# Fitting an antibody Fv to an archaeal ArsR family regulator

How can antibody loops cover a largely helical surface where arginine and lysine sit among acidic, aromatic and proline side chains? Charges that lose water on binding need polar partners, while exposed rings offer surfaces to pack against. The site belongs to an ArsR family transcriptional regulator from Archaeoglobi.

Target sequence: MSKWEEFSHSIDSSREYHERYHRALNNPKRREILKLLASGLSEDEIIRKLGLSRAEFDYHIQILIQGFCLERKDGRLVLTKEGNIINYL

Starting Fv: VH: EVQLQQSGAELVKPGASVKLSCTASGFSFTDSQFHWVKQRPEQGLEWIGRIIREYGSTKYDPKFQGKATITADTSSNTAYLQLSSLTSEDTAVYYCARGDNLEYWGQGTTLTVSS VL: DIVLTQSQKFMSTSVGDRVSVTCKASQNVYDEFAWYQQKPGQSPKALIYSADTRQSGVPDRFTGSGSGTDFTLTISNVQSEDLAEYFCQQNVQSPLTFGGGTKLEIK

Backbone model:
């Protein structure tokens, strides 16, 4: 059972889940980060392509992780099912 | 396109309560929130709070906690702002705005609190 | 609360000029930053969000720039209809806060 499914079982958890997920997707740079990760770009390539500082990138990654779109596994970013928004773009 | 229609001007006495409304027509993928914003000439724009209409989740500026109550009626796509214990400091234009980036704004409702 | 400071309350310019409205945040707001235009007697209108992204329908003479704490709205080739008050806004944390506004006058 995914973290998402476990988190969303209560009314209060469902509301917090929606707030976090919605915030994750409400910035065009965060949406583009997800698209570029899905296309196989590295973190450094994404930073360069989007013209971000490392601090800005890390901030957006934190928001995306809090919004259930990304996970860090062994220091690498892994796109979750919820973070695969290519068909929305 | 999203359009927002707000209720009409209000003239009320100190100590009373008032309930303002904002009805949206149309919607977009990114349009999930109703915001309320207060405007006074000397104080500029002040964010009061917002509601996420799908499930009623609210957040407020602490300055408006206890003064303002934001609700929504999902069946009519309408958000409400209730203001209690009115004083002259509440005299303002109140805007509803919609969207995560406040993309769409209503026409404003003038509230005058006068004895 | 994050305080947004627009140090110039009034600015005067002429049609065809280039003008820049500045806004400084009291702490890092990254790119969670927006600009609004309010013409006399009208509601605010969204111009820029995410620091540099134009809202649909906004002319490309309006440009947002900056990140972190220092932000600029630049209007190139100013037009008479740009007579308005301009507000900055941050959306990095609740409560959302606005700058005090900058009134742009056209000579």
């Amino acid at each position: 059972m995914s973290k998402w499914e476990e988190f969303s079982h209560s009314i209060d958890s469902s509301r917090e889940y929606h707030e976090r997920y919605h915030r994750a997707l409400n910035n065009p740079k965060r949406r583009e980060i997800l698209k570029l990760l899905a296309s196989g770009l590295s973190e450094d390539e994404i930073i360069r392509k989007l013209g971000l500082s490392r601090a800005e990138f890390d901030y957006h990654i934190q928001i995306l992780i809090q919004g259930f779109c990304l996970e860090r596994k062994d220091g690498r970013l892994v796109l979750t099912k919820e973070g695969n928004i290519i068909n929305y773009l | 396109e999203v359009q927002l229609q707000q209720s009409g001007a209000e003239l009320v006495k100190p100590g009373a309560s008032v309930k303002l409304s904002c009805t949206a027509s149309g919607f977009s993928f990114t349009d999930s929130q109703f915001h309320w914003v207060k405007q006074r000439p000397e104080q500029g724009l002040e964010w009061i709070g917002r509601i996420i209409r799908e499930y009623g989740s609210t957040k407020y500026d602490p300055k408006f906690q206890g003064k303002a109550t934001i609700t929504a009626d999902t069946s009519s796509n309408t958000a409400y702002l209730q203001l209690s214990s009115l004083t002259s400091e509440d005299t303002a234009v109140y805007y509803c705005a919609r969207g995560d980036n406040l993309e769409y704004w209503g026409q404003g409702t003038t509230l005058t609190v006068s004895s | 609360d994050i305080v947004l400071t627009q140090s110039q309350k009034f600015m005067s310019t002429s049609v065809g000029d280039r003008v820049s409205v500045t806004c400084k945040a009291s702490q890092n707001v990254y790119d969670e930053f927006a600009w609004y235009q309010q013409k006399p007697g009208q509601s605010p209108k969204a111009l820029i969000y995410s620091a540099d992204t134009r809202q649909s329908g906004v002319p490309d003479r309006f440009t947002g720039s900056g990140s972190g704490t220092d932000f600029t709205l630049t209007i190139s080739n100013v037009q008479s209809e740009d007579l308005a008050e301009y507000f900055c806004q941050q959306n990095v944390q609740s409560p959302l806060t606005f700058g005090g506004g900058t009134k742009l006058e056209i000579k």

All structures and binding outcomes here are computational predictions, not measurements. H: and L: mark the binder's heavy and light chains, each numbered sequentially; unprefixed residues belong to the target. Each design is built on, and compared with, the best design so far, initially the starting Fv.

## H:Tyr55→Arg

H:Tyr55→Arg leaves predicted affinity essentially unchanged. This CDR-H2 tyrosine packs against Arg15 and His18, with a backbone hydrogen bond to Arg15. Arginine finds no lasting partner, and the H:Arg50–Glu19 salt bridge also disappears, suggesting that these contacts are dispensable. The mutation is not kept.

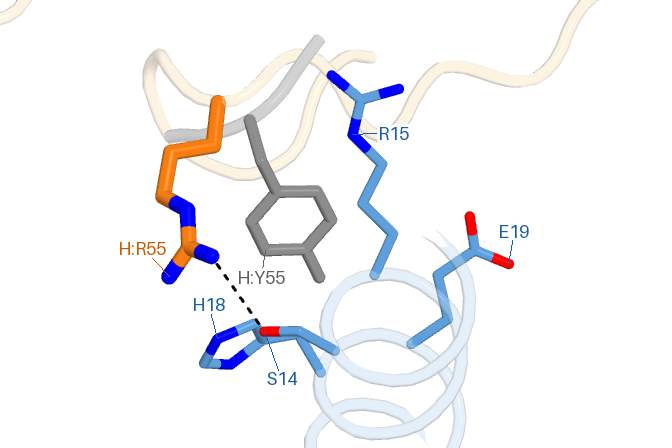
H:Tyr55→Arg beside Arg15, His18 and Glu19, with the old side chain gray, the new one orange and target residues blue. In every panel, a dashed line is a polar contact in that particular model; the text follows the consensus of the predictions, so the two can differ.

## H:Gln33→Tyr and H:Thr58→Ile

With H:Gln33→Tyr and H:Thr58→Ile, predicted affinity holds level. In CDR-H1, tyrosine packs against His22, which glutamine only grazes; H:58 engages nothing either way. Losing the H:Arg50–Glu19 salt bridge and L:Asp31–Asn27 hydrogen bond may offset the added packing. Neither mutation stays.

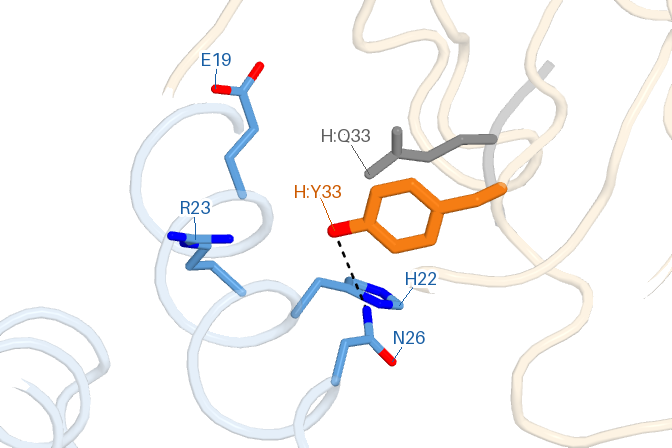
H:Gln33→Tyr near Glu19, His22, Arg23 and Asn26.

## L:Asp31→Leu

Predicted affinity decreases sharply with L:Asp31→Leu. This CDR-L1 aspartate forms a salt bridge with Lys29 and hydrogen bonds with Asn27 and His60. Leucine can supply none of these, a plausible cost, although its complex is too uncertain to interpret. Aspartate stays.

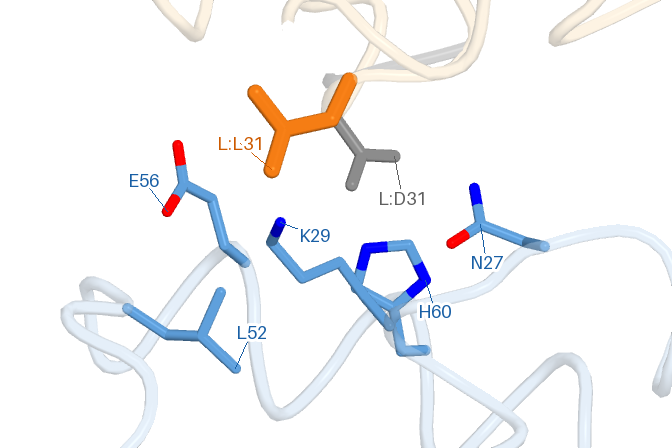
L:Asp31→Leu among Asn27, Lys29, Glu56 and His60.

## H:Asp100→Ser and L:Asn91→Val

Combining H:Asp100→Ser with L:Asn91→Val decreases predicted affinity. In CDR-H3, aspartate hydrogen-bonds to His22 and packs against it and Asn26; serine retains only Asn26, now with a hydrogen bond. In CDR-L3, valine loses asparagine's backbone hydrogen bond to Arg23, and the L:Glu32–Arg23 salt bridge goes too. Either mutation could be responsible, and both are dropped.

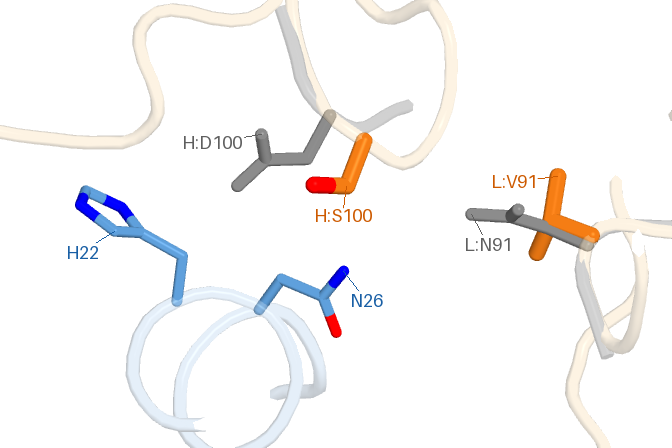
H:Asp100→Ser and L:Asn91→Val, shown with His22 and Asn26.

## L:Asp31→Trp and L:Val92→Phe

L:Asp31→Trp with L:Val92→Phe gives about the same predicted affinity. The binder shifts, and tryptophan trades aspartate's polar bonds for packing on Ala55, Glu56 and Tyr59. Phenylalanine in CDR-L3 only brushes Arg23 and Tyr59, where valine makes a backbone hydrogen bond and a packing contact, respectively. The broad indole may compensate for the lost bonds, though the pairing leaves this uncertain. Neither is retained.

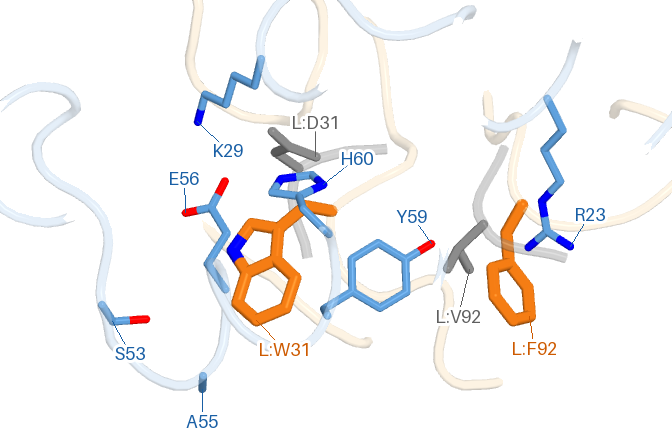
L:Asp31→Trp and L:Val92→Phe with Arg23, Lys29, Ala55, Glu56 and Tyr59.

## H:Tyr55→Leu and H:Asp100→Asn

Predicted affinity decreases for H:Tyr55→Leu plus H:Asp100→Asn. Leucine preserves tyrosine's contacts with Arg15 and His18. Asparagine keeps Asn26 but loses His22, and the L:Glu32–Arg23 salt bridge breaks. The contacts cast suspicion on H:100 without isolating it. The pair is discarded.

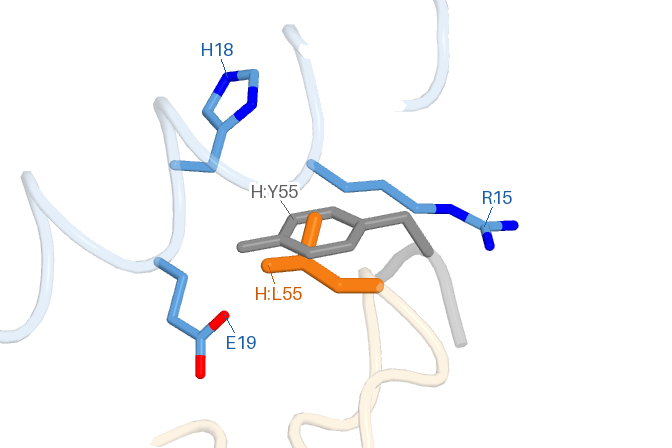
H:Tyr55→Leu beside Arg15, His18 and Glu19.

## H:Tyr55→Trp and L:Asp31→Glu

Together, H:Tyr55→Trp and L:Asp31→Glu decrease predicted affinity. No reliable binding geometry emerges. Glutamate keeps the charge but may overreach aspartate's partners, Asn27, Lys29 and His60; the larger ring near His18 could also contribute. Both are set aside.

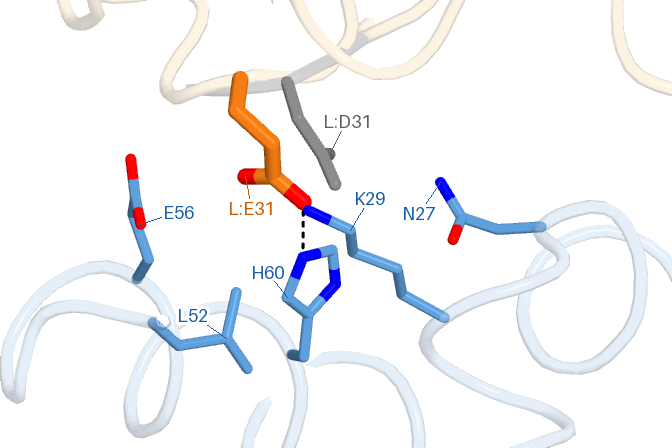
L:Asp31→Glu among Asn27, Lys29, Glu56 and His60.

## H:Asp100→Thr and L:Asp31→Ala

A large decrease in predicted affinity follows H:Asp100→Thr with L:Asp31→Ala. These remove the carboxylates facing His22 and Lys29, and the binder cannot be placed with confidence. Losing polar partners on both chains is a likely cause, but their shares are unknown. Both aspartates remain.

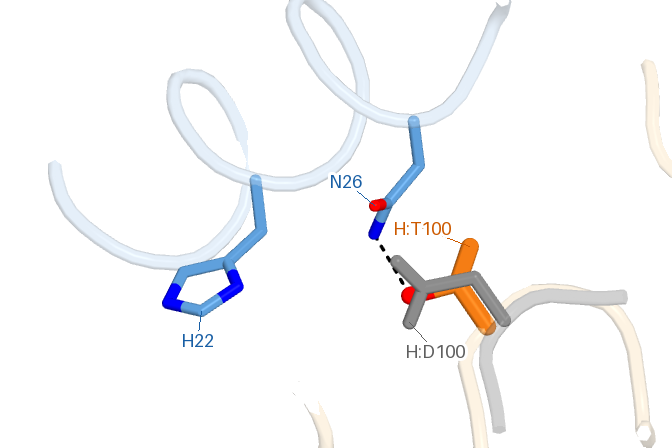
H:Asp100→Thr near His22 and Asn26.

## H:Asp100→Glu

H:Asp100→Glu makes little difference to predicted affinity. The longer side chain still hydrogen-bonds to His22 and packs against Asn26, to which it adds a hydrogen bond. Either acid apparently fits here, and aspartate is kept.

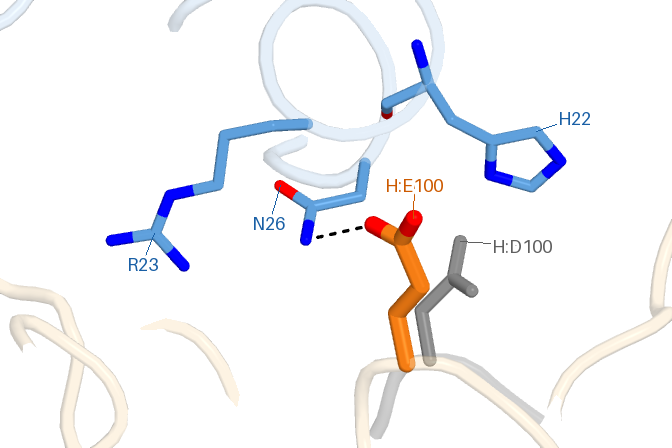
H:Asp100→Glu near His22, Arg23 and Asn26.

## H:Asp100→Asn

On its own, H:Asp100→Asn decreases predicted affinity. The amide has nearly aspartate's shape and still packs against Asn26, but loses His22. This mutation could therefore explain the earlier decrease alongside H:Tyr55→Leu. Since glutamate is tolerated, a carboxylate, the stronger hydrogen-bond acceptor, seems to matter more than length. Asparagine is not adopted.

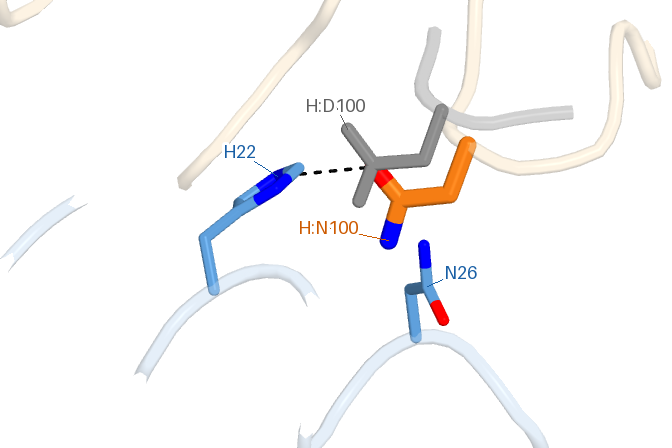
H:Asp100→Asn near His22 and Asn26.

## H:Thr30→Gly and H:Tyr55→Glu

Predicted affinity stays about level with H:Thr30→Gly and H:Tyr55→Glu. CDR-H1 position H:30 only skims His22 in either form. Glutamate retains the backbone hydrogen bond to Arg15 and packing on His18, but makes no salt bridge despite the nearby arginine. Neither mutation carries forward.

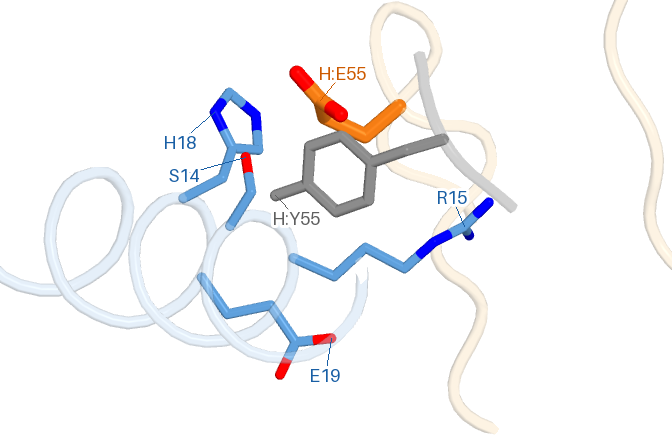
H:Tyr55→Glu beside Arg15, His18 and Glu19.

## H:Phe29→Ser and H:Thr58→Ile

H:Phe29→Ser plus H:Thr58→Ile produces no clear change in predicted affinity. Neither position, in CDR-H1 and CDR-H2 respectively, holds the target before or after. H:Gln33 and H:Ile52 engage His22 while contacts with Glu19 and Arg15 fall away, apparently an even exchange. The starting Fv remains the best design so far.

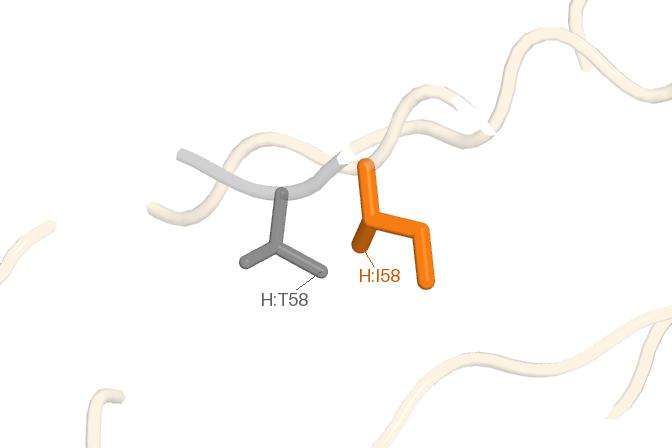
H:Thr58→Ile, with no target residue close enough to draw.

## L:Asp52→Asn and L:Thr53→Tyr

Predicted affinity increases with L:Asp52→Asn and L:Thr53→Tyr, both in CDR-L2. Asparagine replaces a salt bridge to Lys29 with a hydrogen bond, while tyrosine extends threonine's packing on Pro28 to include Lys29. Aromatic rings suit proline and lysine's hydrocarbon stem, which may explain the gain, although neither mutation is tested alone. Nearby, L:Tyr30 gains packing on Ala55, while L:Asp31 loses its Asn27 bond and approaches the like-charged Glu56. This becomes the best design so far.

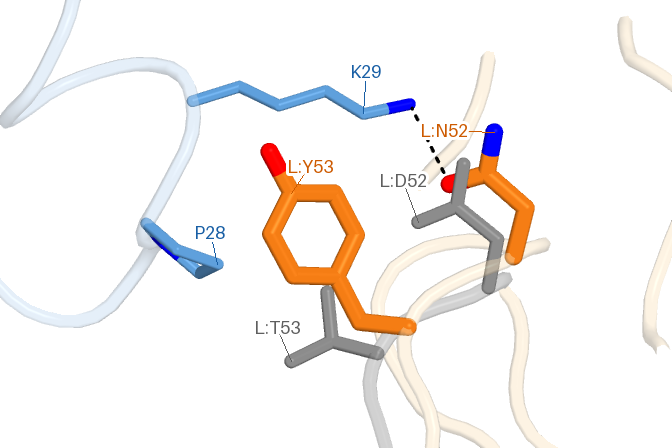
L:Asp52→Asn and L:Thr53→Tyr beside Pro28 and Lys29.

## H:Gln33→Ala and L:Val92→Phe

Adding H:Gln33→Ala and L:Val92→Phe increases predicted affinity. Alanine gives up the hydrogen bond that glutamine now makes to His22, and H:Ile52 moves its packing from Glu19 to that histidine. Phenylalanine keeps valine's backbone hydrogen bond to Arg23 and packing on Tyr59, unlike when paired with L:Trp31. A larger ring against Tyr59 or extra room around His22 could help; the credit cannot be divided. Both mutations carry forward.

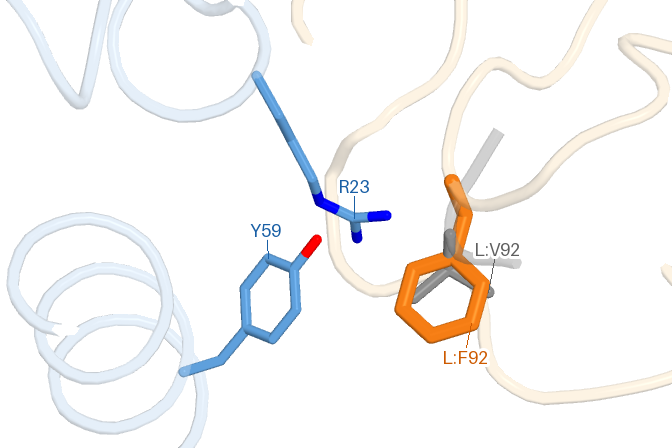
L:Val92→Phe with Arg23 and Tyr59.

## H:Ser57→Gly

H:Ser57→Gly increases predicted affinity. This CDR-H2 serine hydrogen-bonds to Glu19, whereas glycine makes only glancing contact, and L:Tyr30 also loses packing on Glu56. The contacts do not explain the gain, though glycine might let the loop adopt a more comfortable backbone shape. It joins the best design so far.

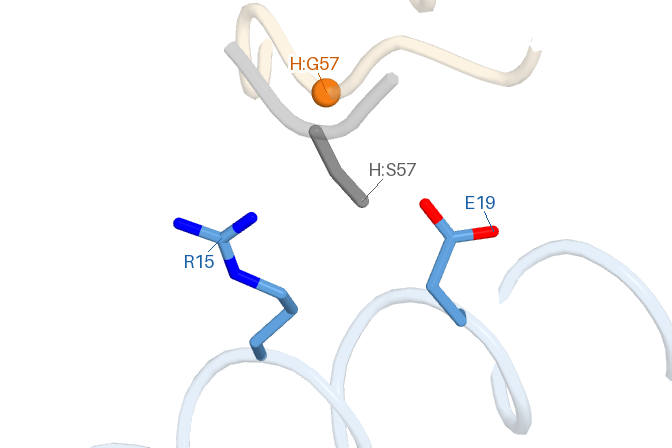
H:Ser57→Gly near Arg15 and Glu19.

## H:Tyr55→Glu and L:Val29→Ile

With H:Tyr55→Glu and L:Val29→Ile, predicted affinity is roughly unchanged. Glutamate gives up tyrosine's packing on His18 and only grazes Arg15; L:29 in CDR-L1 has no lasting contact either way. L:Asp31 regains Asn27 and moves clear of Glu56, perhaps balancing the lost packing, including that of H:Ile52 on His22. Neither mutation is kept.

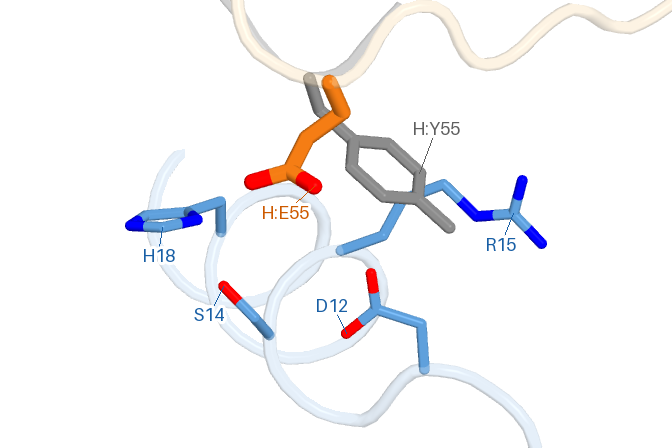
H:Tyr55→Glu near Arg15 and His18, with the old binder laid onto the new pose.

## The resulting Fv

The best design overall carries H:Gln33→Ala, H:Ser57→Gly, L:Asp52→Asn, L:Thr53→Tyr and L:Val92→Phe. Its predicted affinity is far higher than the starting Fv's, and its interface is modelled with moderate confidence.

Final Fv: VH: EVQLQQSGAELVKPGASVKLSCTASGFSFTDSAFHWVKQRPEQGLEWIGRIIREYGGTKYDPKFQGKATITADTSSNTAYLQLSSLTSEDTAVYYCARGDNLEYWGQGTTLTVSS VL: DIVLTQSQKFMSTSVGDRVSVTCKASQNVYDEFAWYQQKPGQSPKALIYSANYRQSGVPDRFTGSGSGTDFTLTISNVQSEDLAEYFCQQNFQSPLTFGGGTKLEIK

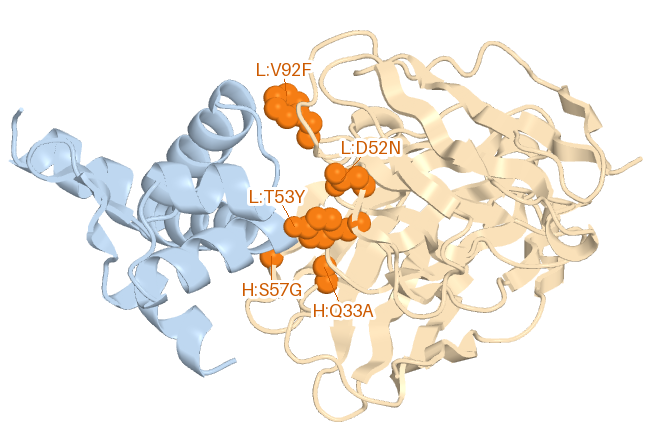
The whole final complex, with the target pale blue, the binder pale orange and side chains that differ from the start as orange spheres.

## What this target wants

The predictions favor a polar light-chain core bordered by aromatic rings. L:Asp31 pairs with Lys29 and His60, L:Glu32 with Arg30, Asn27 and Tyr59, and L:Ser50 and L:Asn52 hydrogen-bond to Asn27 and Lys29, respectively. Around them, L:Tyr49 and L:Tyr53 cover Pro28, while L:Tyr30 and L:Phe92 pack against Tyr59. Several of these positions are never varied, so their roles rest on modelled contacts alone.

On the heavy chain, the predictions favor an acid at H:100, near His22 and Asn26, although only its Asn26 packing persists in the final model. They also favor glycine at H:57 and, in combination with L:Phe92, alanine at H:33. H:Arg50 pairs with Glu19, but that bridge appears dispensable, and H:55 accepts side chains of either charge.

The predictions argue against neutralizing H:100 or placing leucine at L:31. Alanine and glutamate at L:31 also fare poorly in the pairs tried, while tryptophan merely breaks even in a shifted pose, leaving aspartate the best-supported choice.